Interviewer: A tryptophan ends the target's chain, and the binder lies against it. What are the two molecules?

Designer: The target is small ribosomal subunit protein uS8 from Mycolicibacterium smegmatis, and its partner is a 94-residue helical minibinder. All structures and binding outcomes here are computed, and none has been tested by experiment.

Interviewer: The target sequence is: TMTDPIADFLTRLRNANSAYHDEVTLPHSKLKANIAEILKREGYISDYRTEDARVGKSLVVQLKYGPSRERSIAGLRRVSKPGLRVYAKSTNLPRVLGGLGVAIISTSSGLLTDRQAARQGVGGEVLAYVW

The starting binder is: HRPFTVAELERFIAETQALIARGKGIYARALARFERFKRERAARKNPSEEDEREAESQHILMAAYLETVQEYIRGNQERLAALQRQLAEARRRQ

In the binder's opening loop, Phe4 rests against the target's Ser68. What does F4L do?

Designer: Predicted binding is about the same. Leucine still reaches Ser68, so that contact may not need a ring. The edit is not kept.

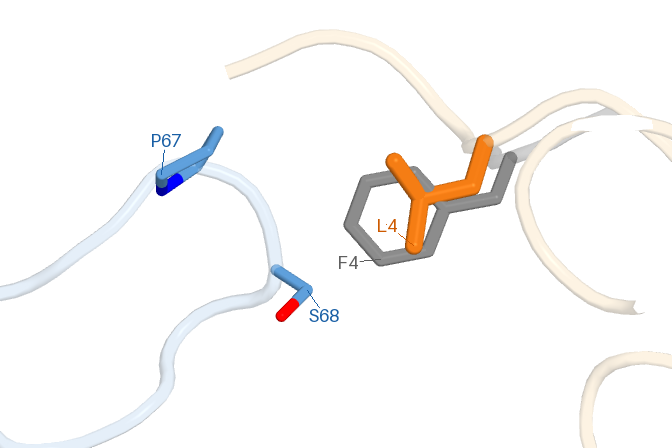
F4L beside target Pro67 and Ser68, with the old side chain gray, the new one orange and target residues blue. Dashes in these pictures mark polar contacts in a single prediction; the description keeps to bonds found in a majority of the models.

Interviewer: Suppose F4L comes with F12K, replacing a first-helix phenylalanine that also meets target Ser68.

Designer: Again the predicted effect is neutral, and neither edit stays. Lys12 forms a salt bridge with target Glu70, but binder Leu61 loses its backbone hydrogen bond to target Tyr129. Gains and losses may cancel.

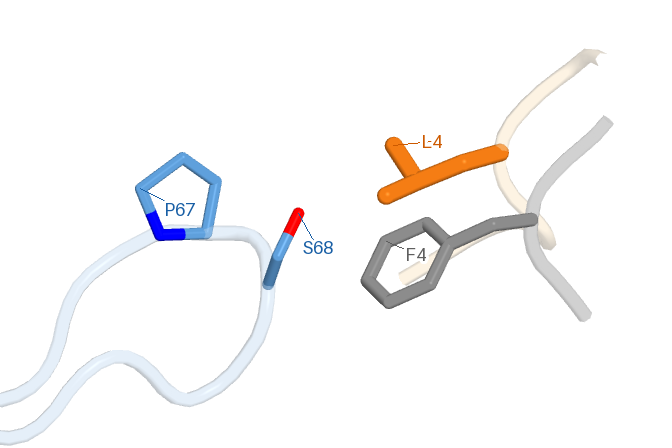
F4L in this candidate, near target Pro67 and Ser68.

Interviewer: What about F12H, R22M and A64L? Phe12 touches target Ser68, Arg22 lies against target Leu100, and Ala64, in the second helix, only grazes target Arg77 and Tyr129.

Designer: This candidate is predicted to bind slightly worse. Leu64 reaches target Arg77 and Val79, and Met22 keeps Leu100, but hydrogen bonds to target Tyr129 and Ser68 disappear, perhaps outweighing the added packing.

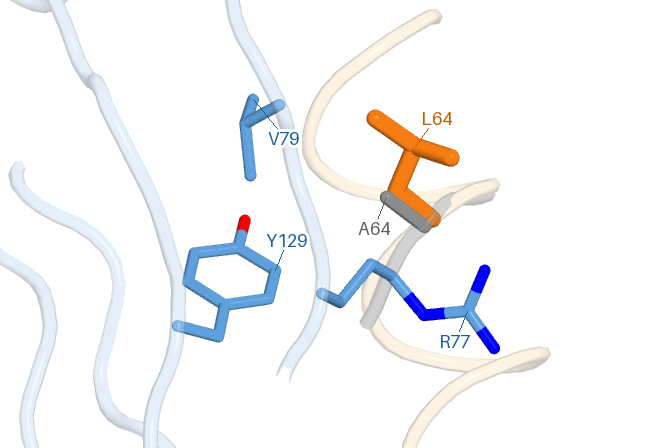
A64L with target Arg77, Val79 and Tyr129.

Interviewer: Take R22V, L61D and T68S. Arg22 meets target Leu100. Leu61 sits among target Val86, Ala88 and Val126, while Thr68 hydrogen-bonds to target Arg77 and touches that final tryptophan, Trp131.

Designer: Together they are expected to reduce affinity sharply. The binder has no reliable placement, so its contacts cannot be read. Aspartate in a hydrophobic patch is a plausible cause, though not an isolated one.

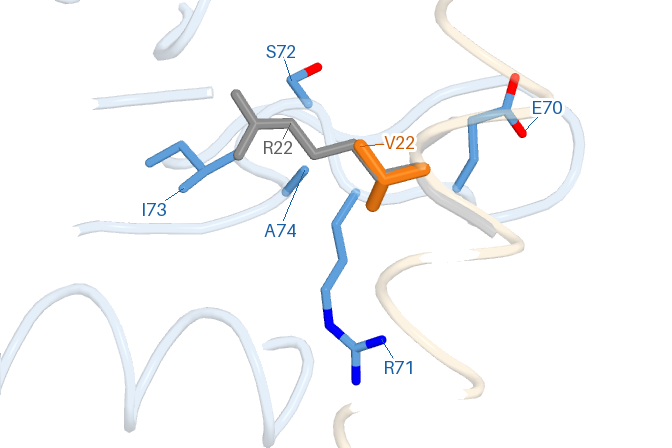
R22V, with the old binder laid onto the new pose, near target Glu70, Arg71, Ser72, Ile73 and Ala74.

Interviewer: And F4V, R22F and T68W, where the old residues touch target Ser68, Leu100, and Arg77 with Trp131, respectively?

Designer: The predicted effect is strongly negative. Trp68 spreads across target Arg77, Val96, Leu97, Tyr129 and Trp131, yet binder positions 1, 4 and 12 leave the target's Ser68 loop. The added bulk may shift how the binder sits.

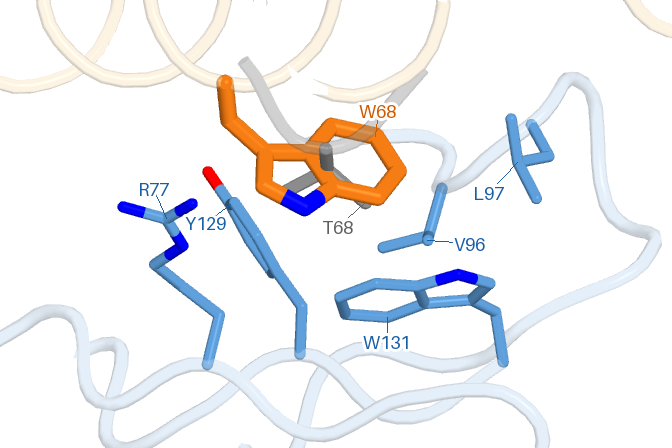
T68W among target Arg77, Val96, Leu97, Tyr129 and Trp131.

Interviewer: Further along the second helix, Arg79 hydrogen-bonds to target Ser68. How does R79A fare alone?

Designer: It is predicted to bind far more weakly. Alanine makes no lasting contact, and binder His1, Phe4 and Phe12 also lose their hold on that loop. Position 79 seems to anchor this end of the interface.

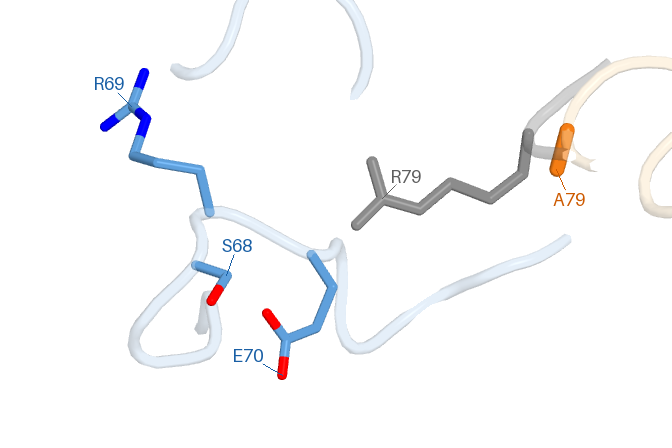
R79A with target Ser68, Arg69 and Glu70.

Interviewer: Consider R22V, Q58S and E67D. Arg22 contacts target Leu100, Gln58 brushes target Asn92, and Glu67 has a salt bridge to target Arg77.

Designer: The combination is expected to hurt. Ser58 gains a hydrogen bond to Asn92, but Val22 and Asp67 scarcely reach their partners. Aspartate keeps the charge and probably lacks the length. The start remains the best design so far.

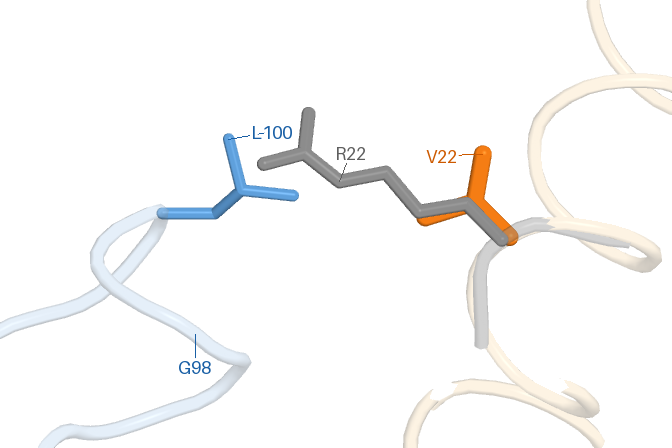
R22V beside target Gly98 and Leu100.

Interviewer: What of F4Y, T68K and V69I? The old residues contact target Ser68, Arg77 with Trp131, and Leu97, in that order.

Designer: This candidate is predicted to bind far worse, and no trustworthy arrangement of the complex emerges. Lysine might be repelled by Arg77, but the other edits could contribute.

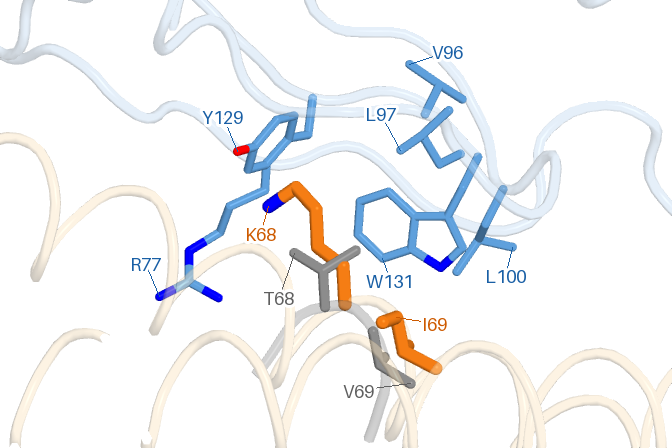
T68K and V69I with target Arg77, Leu97 and Trp131.

Interviewer: Binder Ser57, in the second helix, only skims target Arg85, Val86 and Tyr87. What happens with S57D?

Designer: It is expected to enhance affinity. Asp57 settles against Val86 and hydrogen-bonds to the backbone of Tyr87. A carboxylate is a good acceptor, which likely suits this strand. This becomes the best design so far.

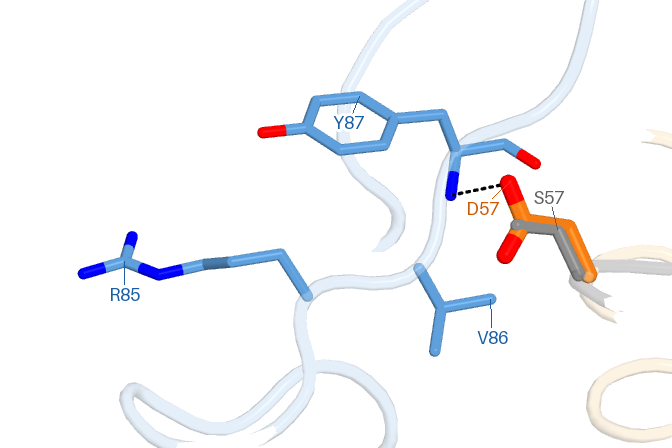
S57D alongside target Arg85, Val86 and Tyr87.

Interviewer: On that design, what do T68V and R79H do? Thr68 bonds to target Arg77 and touches Trp131, and Arg79 bonds to the backbone of target Ser68.

Designer: The predicted effect is positive, and both carry forward. Val68 nestles against target Arg77, Tyr129 and Trp131, while His79 hydrogen-bonds to Ser68 and also meets target Glu70. Binder Glu71 loses its salt bridge to Arg77. Valine may suit the aromatic surroundings without adding bulk, and histidine appears to preserve the anchor that alanine loses. Neither can take sole credit.

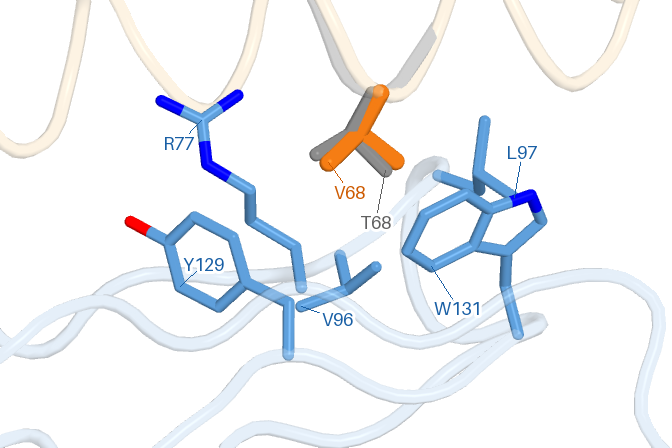
T68V among target Arg77, Tyr129 and Trp131.

Interviewer: How about H1Q, Y65H and Q86E? His1 hardly reaches target Arg69, and Gln86 has no stable partner. Tyr65 lies on target Val96 and Leu97, bonding to the latter's backbone.

Designer: This candidate is predicted to bind more tightly and becomes the best design so far. His65 hydrogen-bonds to the backbones of target Arg95 and Leu97, Glu86 forms a salt bridge with Arg69, and Gln1 makes no persistent contact. Either new polar interaction could explain the gain.

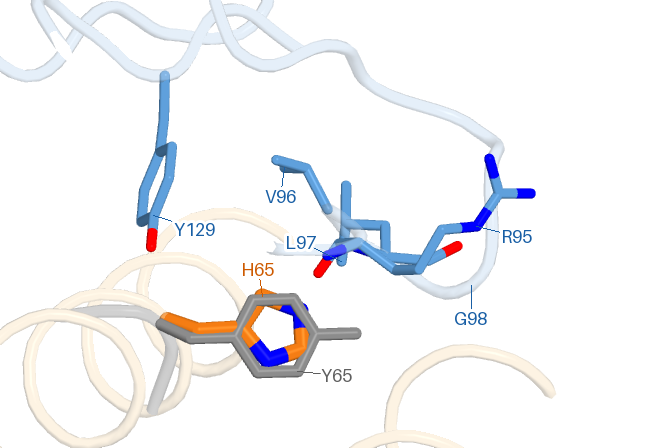
Y65H beside target Arg95, Val96, Leu97 and Gly98.

Interviewer: Now R22K, V69W and E71W, whose old residues rest on target Leu100, Leu97 and Trp131, respectively.

Designer: They are expected to hurt badly. Both new tryptophans touch the target, but Lys22 lets go, binder Ile26 leaves Leu97, and binder Asp57 loses its bond to target Tyr87. The large rings may wedge the helices away.

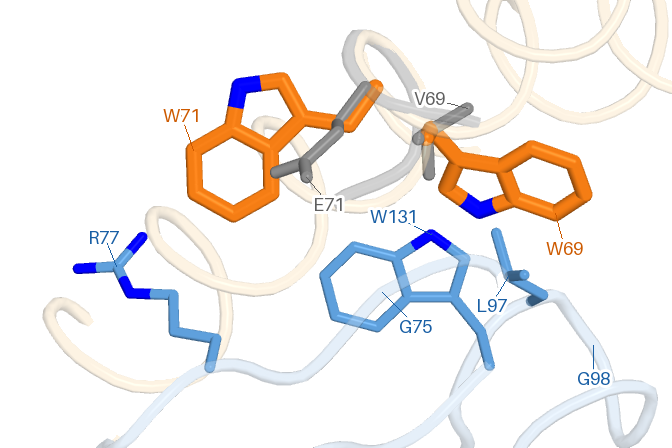
E71W and V69W with target Arg77, Leu97 and Trp131.

Interviewer: Binder Tyr72 lies against target Leu97 and Trp131. What does Y72N change?

Designer: Predicted affinity is essentially unchanged. Asparagine touches both residues too, suggesting that the ring is dispensable. Tyr72 stays.

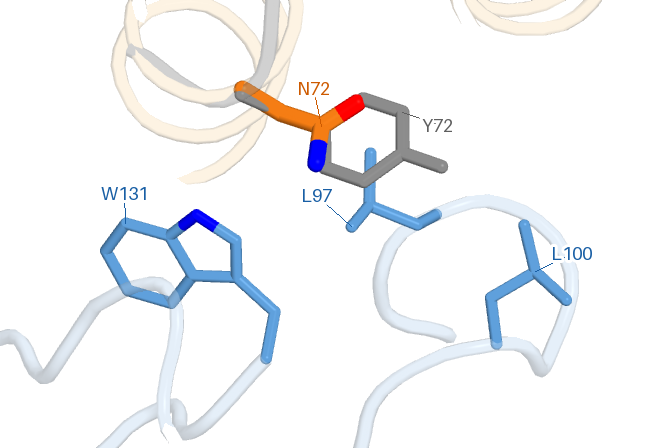
Y72N near target Leu97, Leu100 and Trp131.

Interviewer: And L61E? Leu61 contacts target Val86 and Val126, with a backbone hydrogen bond to target Tyr129.

Designer: That edit alone is expected to reduce affinity greatly. Glu61 hydrogen-bonds to Tyr129 but loses both valines, and binder Glu50 loses its salt bridge to target Lys89. As with Asp61, a charge probably fits poorly in this hydrophobic patch.

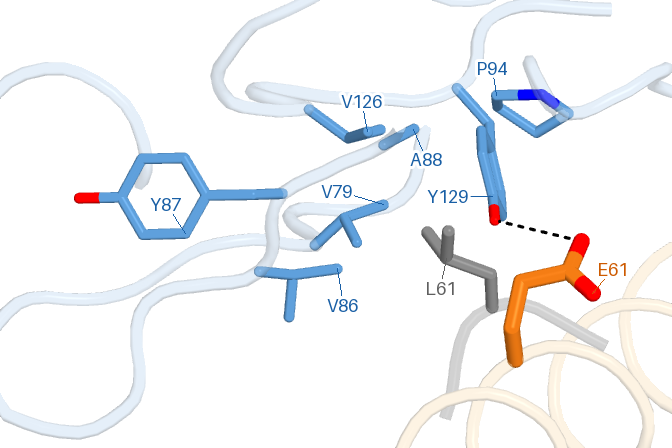
L61E among target Val86, Ala88, Val126 and Tyr129.

Interviewer: Which design is best overall?

Designer: The one carrying H1Q, S57D, Y65H, T68V, R79H and Q86E. It is predicted to bind far better than the start, with a confidently modelled interface.

Its sequence is: QRPFTVAELERFIAETQALIARGKGIYARALARFERFKRERAARKNPSEEDEREAEDQHILMAAHLEVVQEYIRGNQEHLAALQRELAEARRRQ

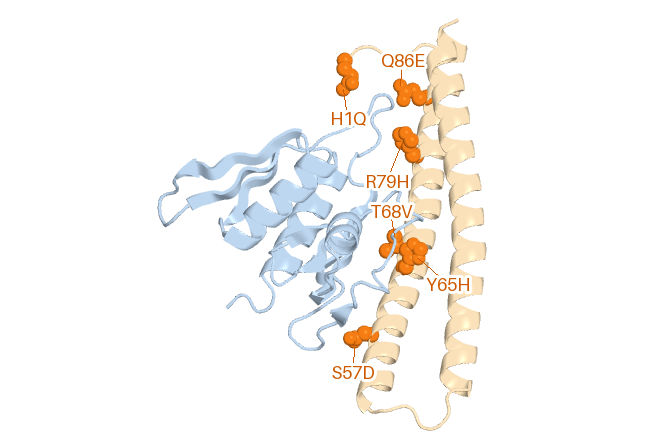
The whole final complex, with the target pale blue, the binder pale orange and side chains that differ from the start as orange spheres.

Interviewer: So what does this target want from a binder?

Designer: The predictions favor a second helix with a modestly sized hydrophobic center: leucine at 61 against target Val86 and Val126, and valine at 68 against target Leu97, Tyr129 and Trp131. Around it, they favor side chains that hydrogen-bond to the target's backbone, aspartate at 57 and histidine at 65. Position 79 appears to need a residue that can bond to target Ser68, while glutamates at 67 and 86 pair with target Arg77 and Arg69. The support for binder positions 65, 67, 68 and 86 comes only from combined edits, and positions 4 and 72 each tolerate a smaller residue.

The predictions argue against a negative charge at binder position 61 and against trimming 79 to alanine. Less certainly, they disfavor shortening 22 and 67, placing lysine at 68, or crowding 68, 69 and 71 with tryptophan.